Engineer: A helix glutamate stands out in this site on a Helicobacter methyltransferase FkbM domain-containing protein. The binder is an antibody Fv, numbered sequentially along each chain.

The target is: MKIDTDGFDFKVLRSARETLEMHKPCIYFEWDKFHLEAQNENVLSIFSFLGELGYEWAIIYDNFGNLLCTISTSDTQNLALLMKYTKISNCNIFYYDVLLFHSISDCEEYLRYKGV

The starting design is: VH: QVQLTESGPGLVAPSQSLSITCTVSGFSLTSYSDHWVRQPPGKGLEWLVVIRSSGTTYYNSALKSRLSISKDNSKSQVFLKMNSLQTDDTAMYYCARGYDMDYWGQGTTLTVSS VL: DIELTQSPATLSVTPGDSVSLSCRASQSVDEVLHWYQQKSHESPRLLIKYISELESGIPSRFSGSGSGTDFTLSINSVETEDFGMYFCQQGLINLLTFGGGTKLEIK

Analyst: That is target Glu52, which hydrogen-bonds to heavy-chain Ser33 and the heavy-chain Tyr99 backbone. Nearby heavy-chain residues engage target Arg17, Glu21 and Glu56, while the light chain reaches target Ser45, Ser48 and Ala80. Every structure and binding outcome here is computed, not measured.

Engineer: In the first trial, does heavy-chain Ser33→Gly/light-chain Glu31→Phe improve predicted affinity?

Analyst: No, predicted affinity drops sharply, and no reliable pose emerges. Glycine lacks the hydroxyl that bonds to target Glu52, and phenylalanine cannot keep the salt bridge to target Lys33. Either loss could matter.

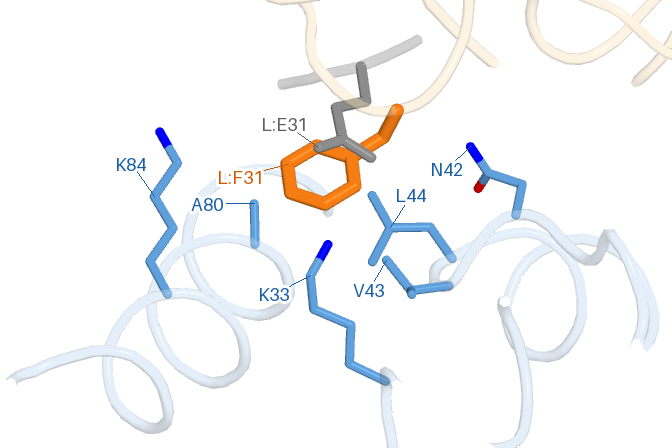
Light-chain Glu31→Phe, old side chain gray and new orange, with target residues including Lys33, Asn42 and Leu44 in blue. Dashes in these pictures mark polar contacts in a single prediction; the text counts only contacts that most of the models share.

Engineer: Is the light-chain Tyr50→His/Leu92→Thr variant predicted to bind more strongly?

Analyst: No, it is expected to bind about as well, so the starting design remains the incumbent. Histidine, another polar ring, preserves packing against target Asn42 and Ser45 and the hydrogen bond to Ser48, adding a backbone bond to Asn42. Threonine, like leucine, only grazes the target.

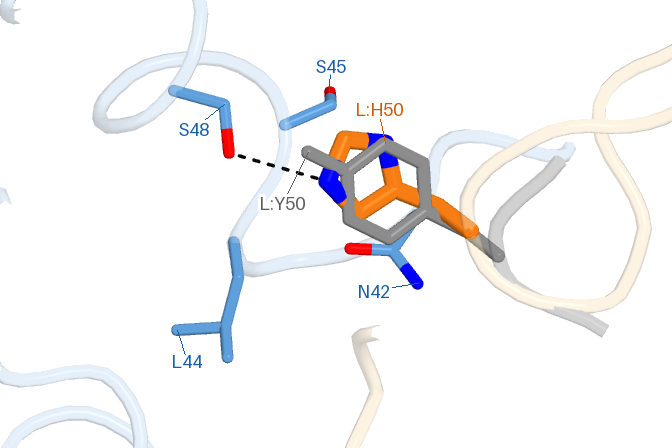
Light-chain Tyr50→His beside target Asn42, Ser45 and Ser48.

Engineer: Does heavy-chain Tyr58→Gln/light-chain Val32→Phe still hold on as well in the model?

Analyst: No, its modelled hold is far weaker, with no dependable placement. The tyrosine only brushes target Ser74, and the valine target Leu44 and Thr76. Such faint contacts explain little, though phenylalanine may be too bulky.

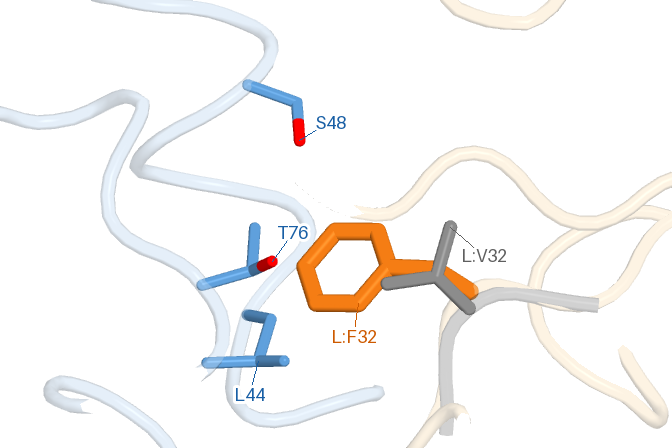
Light-chain Val32→Phe overlaid on the earlier pose, near target Leu44 and Thr76.

Engineer: Would heavy-chain Arg52→Phe/Ser53→Asn help or hurt?

Analyst: It is predicted to hurt, leaving the pose uncertain. In the incumbent, these CDR-H2 residues hydrogen-bond to the target backbone at Gly51 and Glu52, respectively. Phenylalanine's ring cannot donate such a bond, and asparagine may overreach where serine fits.

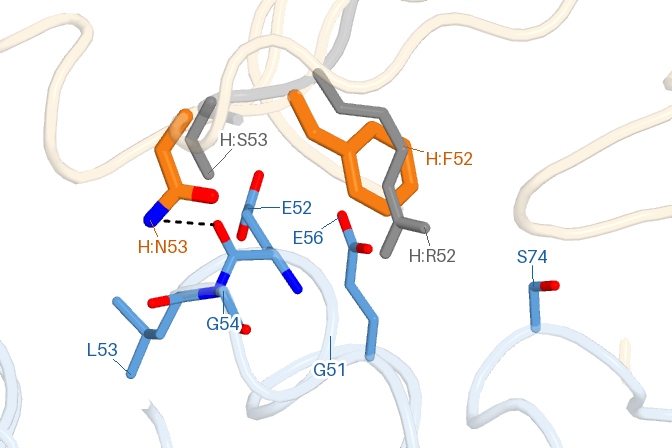
Heavy-chain Arg52→Phe/Ser53→Asn beside target Gly51, Glu52 and Glu56.

Engineer: Following light-chain Leu92→Phe/Ile93→Asn, how does the binder compare with the incumbent?

Analyst: It is predicted to bind better, and both substitutions carry forward. Where leucine scarcely reaches the target, phenylalanine in CDR-L3 lies against helical Thr76, Gln77 and Ala80. Asparagine trades isoleucine's packing on target Ser74 for Gln77. The broader coverage plausibly outweighs losing heavy-chain Arg52's bond to target Gly51.

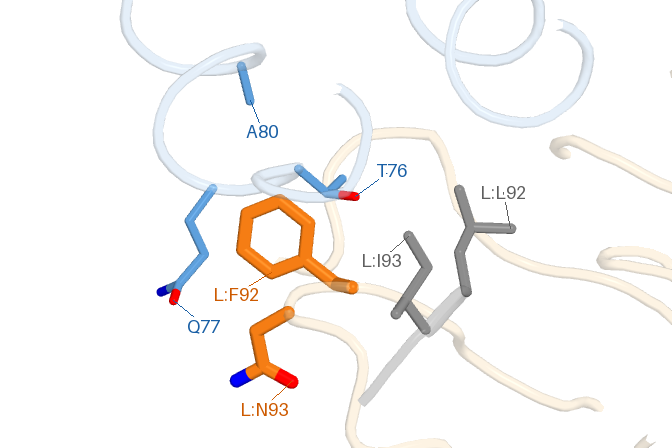
Light-chain Leu92→Phe/Ile93→Asn near target Thr76, Gln77 and Ala80, with the old binder overlaid on the new pose.

Engineer: How would binding shift with heavy-chain Arg52→Lys/light-chain Gly91→Glu?

Analyst: It would be expected to weaken greatly, and no convincing pose appears. The arginine only skims target Glu56 and its surroundings, and the glycine target Thr76. Lysine keeps the charge while glutamate adds charge and bulk, but the contacts leave the cause open.

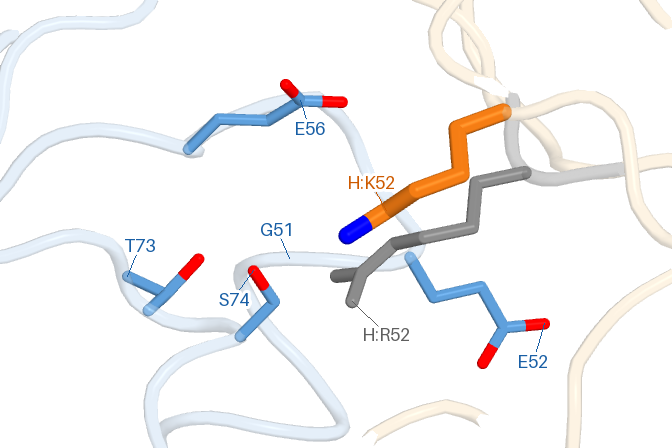
Heavy-chain Arg52→Lys near target Gly51, Glu52 and Glu56.

Engineer: Does heavy-chain Ser33→Lys/light-chain Phe92→Ser improve computed affinity?

Analyst: No, computed affinity falls steeply, without a trustworthy structure. Lysine complements target Glu52 in charge but may not fit serine's space. Removing the phenylalanine ring also presumably sacrifices packing against target Thr76, Gln77 and Ala80.

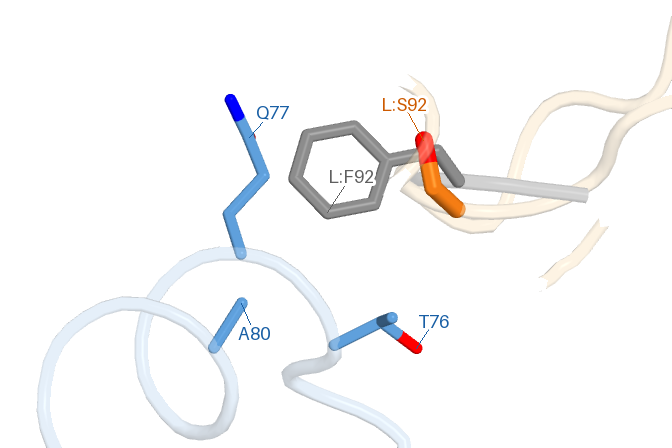
Light-chain Phe92→Ser overlaid on the earlier pose, near target Thr76, Gln77 and Ala80.

Engineer: Is heavy-chain Ser33→Thr/Tyr99→Arg a stronger binder in the predictions?

Analyst: No, it is predicted to be much weaker, with its placement unresolved. Both original residues hydrogen-bond to target Glu52, and the CDR-H3 tyrosine also rests against target Ser48 and Glu52. An extra methyl group, or a flexible cation replacing the ring, could disturb that arrangement.

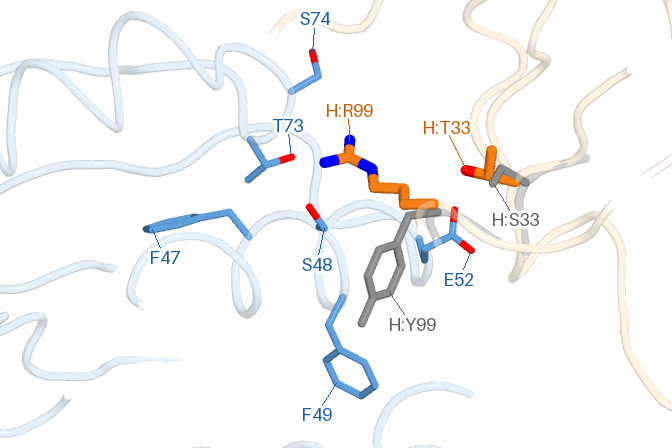
Heavy-chain Ser33→Thr/Tyr99→Arg overlaid on the earlier pose, near target Ser48 and Glu52.

Engineer: Does heavy-chain Ser33→Asn/light-chain Val32→Lys keep its modelled hold?

Analyst: No, it is expected to hold far less well, and no pose is credible. Asparagine may misalign the bonding to target Glu52, while lysine brings a charge to where valine brushes hydrophobic target Leu44.

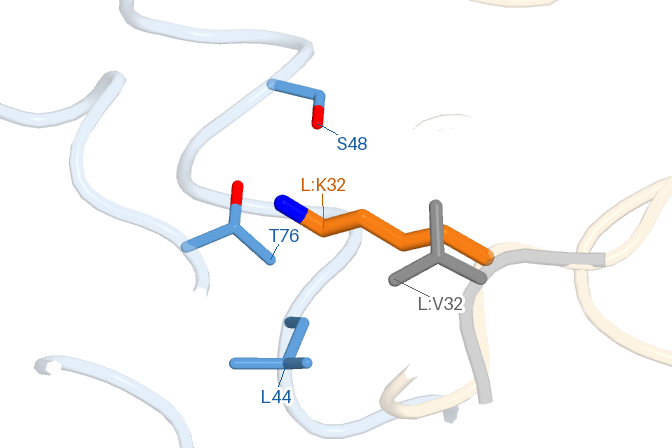
Light-chain Val32→Lys overlaid on the earlier pose, near target Leu44 and Thr76.

Engineer: Would heavy-chain Gly98→Val/light-chain Tyr50→Ala help or hurt?

Analyst: It hurts badly in the prediction, which settles on no clear pose. Valine adds bulk at the edge of target Glu52, and alanine removes the side chain contacting target Asn42, Ser45 and Ser48. Crowding and lost contact are both plausible.

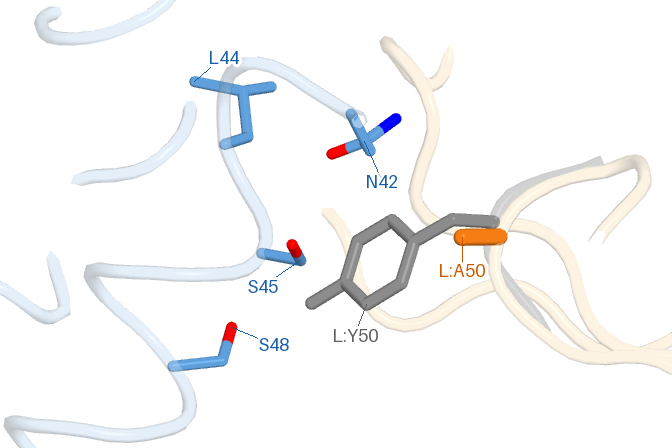
Light-chain Tyr50→Ala overlaid on the earlier pose, near target Asn42, Ser45 and Ser48.

Engineer: How does heavy-chain Ser31→Gly/light-chain Asn93→Arg compare with the incumbent?

Analyst: Its predicted binding is worse. Glycine retains the backbone bond to target Arg17 but loses packing on Glu21. Arginine replaces packing on target Gln77 with hydrogen bonds to Gln77 and Thr76. That apparently fails to compensate, as heavy-chain Ser54 also loses packing on target Glu56, and light-chain Glu53 nears like-charged target Glu41.

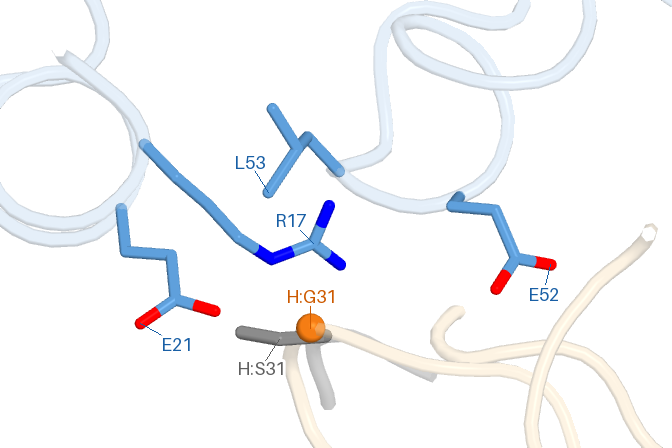
Heavy-chain Ser31→Gly beside target Arg17 and Glu21.

Engineer: How would binding shift with heavy-chain Tyr99→Arg/light-chain Tyr50→His?

Analyst: It is predicted to weaken severely, with no secure pose. Histidine is tolerated in an earlier trial, so suspicion falls on arginine, which removes the ring lying against target Ser48 and Glu52. Neither substitution appears alone, however.

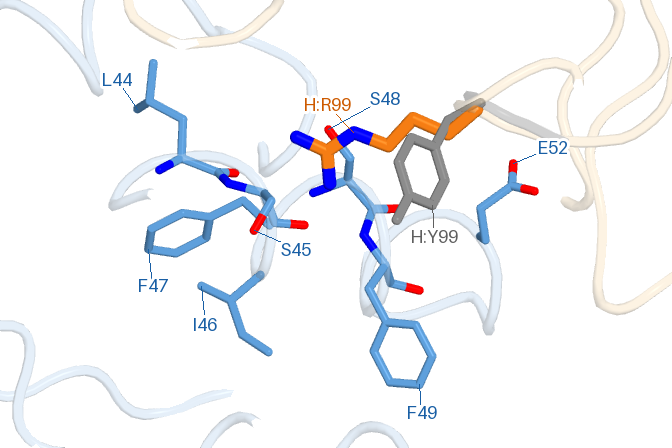
Heavy-chain Tyr99→Arg overlaid on the earlier pose, near target Ser48, Phe49 and Glu52.

Engineer: Does heavy-chain Arg52→Tyr/Ser54→Asn improve predicted affinity?

Analyst: No, predicted affinity drops heavily, and the geometry is uncertain. The serine nestles against target Glu56 and hydrogen-bonds to it, with the arginine nearby. Lengthening the donor or removing the positive charge may suit that carboxylate poorly.

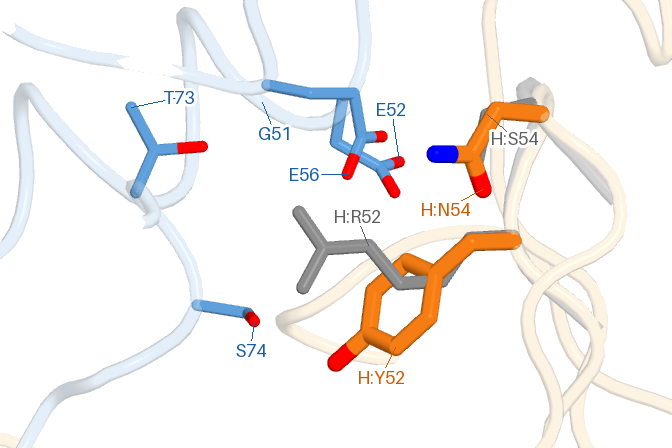
Heavy-chain Arg52→Tyr/Ser54→Asn overlaid on the earlier pose, near target Glu56 and Ser74.

Engineer: Is light-chain Val32→Leu/Gly91→Glu predicted to be a stronger binder?

Analyst: Yes, stronger in the model, and it becomes the incumbent. The longer leucine packs against target Leu44 and Thr76, which valine only brushes, and glutamate gains a hydrogen bond to target Ser48. Other gains include a salt bridge from heavy-chain Arg52 to target Glu56, though light-chain contacts with target Asn42 and heavy-chain Tyr99's packing on target Ser48 recede. This suggests the earlier setback involving this glutamate reflects the accompanying lysine or the different context.

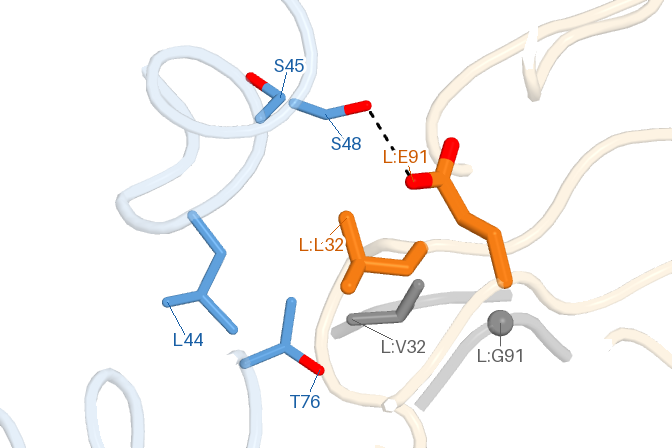
Light-chain Val32→Leu/Gly91→Glu beside target Leu44, Ser48 and Thr76.

Engineer: Does heavy-chain Tyr32→Leu/light-chain Leu32→Ala hold on as well in the model?

Analyst: No, its computed hold is much poorer, with no reliable placement. Leucine lacks tyrosine's hydroxyl for bonding to target Arg17, and alanine is probably too short to span target Leu44 and Thr76.

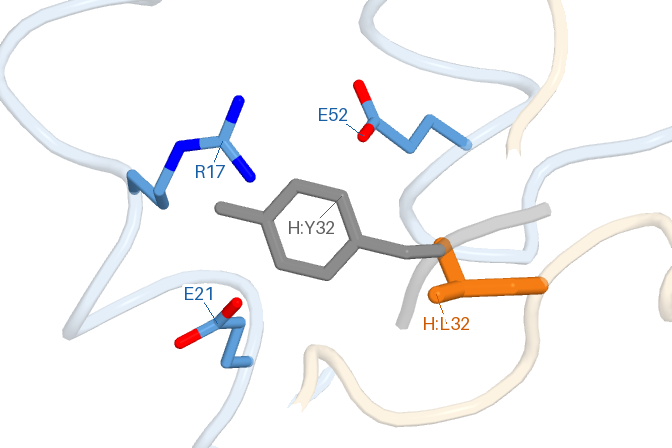
Heavy-chain Tyr32→Leu near target Arg17, Glu21 and Glu52.

Engineer: Would light-chain Asp30→Glu/Tyr50→His help or hurt?

Analyst: It is predicted to help, and both substitutions are kept. Glutamate, a methylene longer, retains packing on target Leu44, adds Ala80 and forms a salt bridge with Lys84. Histidine stays against target Ser45 but lacks tyrosine's bond to Ser48. The contacts point toward glutamate's reach, though the gain belongs to the pair.

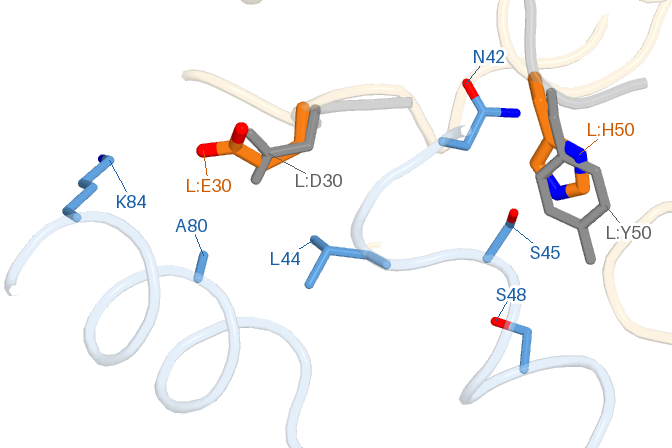
Light-chain Asp30→Glu/Tyr50→His beside target Leu44, Ser45, Ala80 and Lys84.

Engineer: Following heavy-chain Ser33→Arg/Thr56→Glu, how does the binder compare with the incumbent?

Analyst: It is predicted to bind far worse. Arginine keeps the backbone bond and forms a salt bridge with target Glu52, but the new glutamate sits near target Glu56, which threonine only grazes. Repulsion or arginine's bulk may explain the other losses: heavy-chain Arg52's bridge and Ser54's packing with target Glu56, and heavy-chain Tyr58's bond to target Ser74.

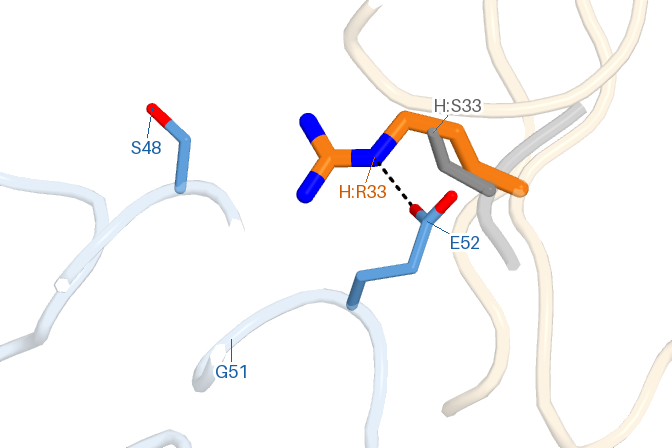
Heavy-chain Ser33→Arg beside target Ser48, Gly51 and Glu52.

Engineer: Which design is best overall?

Analyst: The one carrying light-chain Asp30→Glu/Val32→Leu/Tyr50→His/Gly91→Glu/Leu92→Phe/Ile93→Asn, with the heavy chain unchanged. It is predicted to bind far better than the start, with moderate confidence in its interface.

Its sequence is: VH: QVQLTESGPGLVAPSQSLSITCTVSGFSLTSYSDHWVRQPPGKGLEWLVVIRSSGTTYYNSALKSRLSISKDNSKSQVFLKMNSLQTDDTAMYYCARGYDMDYWGQGTTLTVSS VL: DIELTQSPATLSVTPGDSVSLSCRASQSVEELLHWYQQKSHESPRLLIKHISELESGIPSRFSGSGSGTDFTLSINSVETEDFGMYFCQQEFNNLLTFGGGTKLEIK

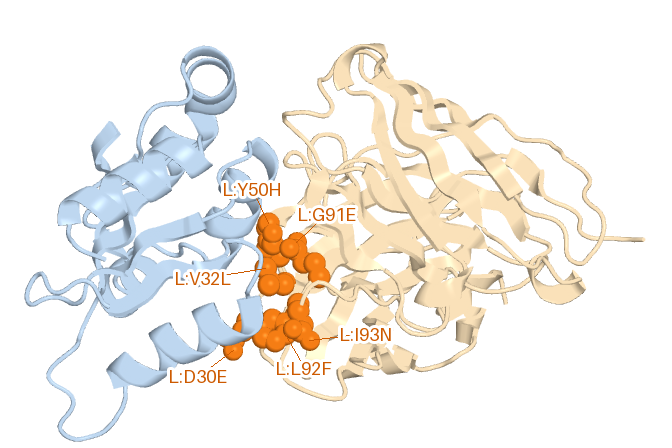
The final complex, target pale blue and binder pale orange, with side chains that differ from the start as orange spheres.

Engineer: What does this target want from a binder?

Analyst: The predictions favor a polar heavy-chain network: Ser31 and Tyr32 at target Arg17; Ser33, Ser53 and Tyr99 around target Glu52; and Arg52 and Ser54 at target Glu56. On the light chain they favor hydrophobic reach, with Leu32 against target Leu44 and Thr76, and Phe92 along target Thr76, Gln77 and Ala80. Light-chain glutamates at 30 and 91 supply partners for target Lys84 and Ser48, and either tyrosine or histidine serves at light-chain 50.

Paired substitutions make individual blame uncertain, but the predictions discourage replacing heavy-chain Ser33, Arg52 or Tyr99, placing an acid beside target Glu56, or putting a tiny, aromatic or charged side chain at light-chain 32.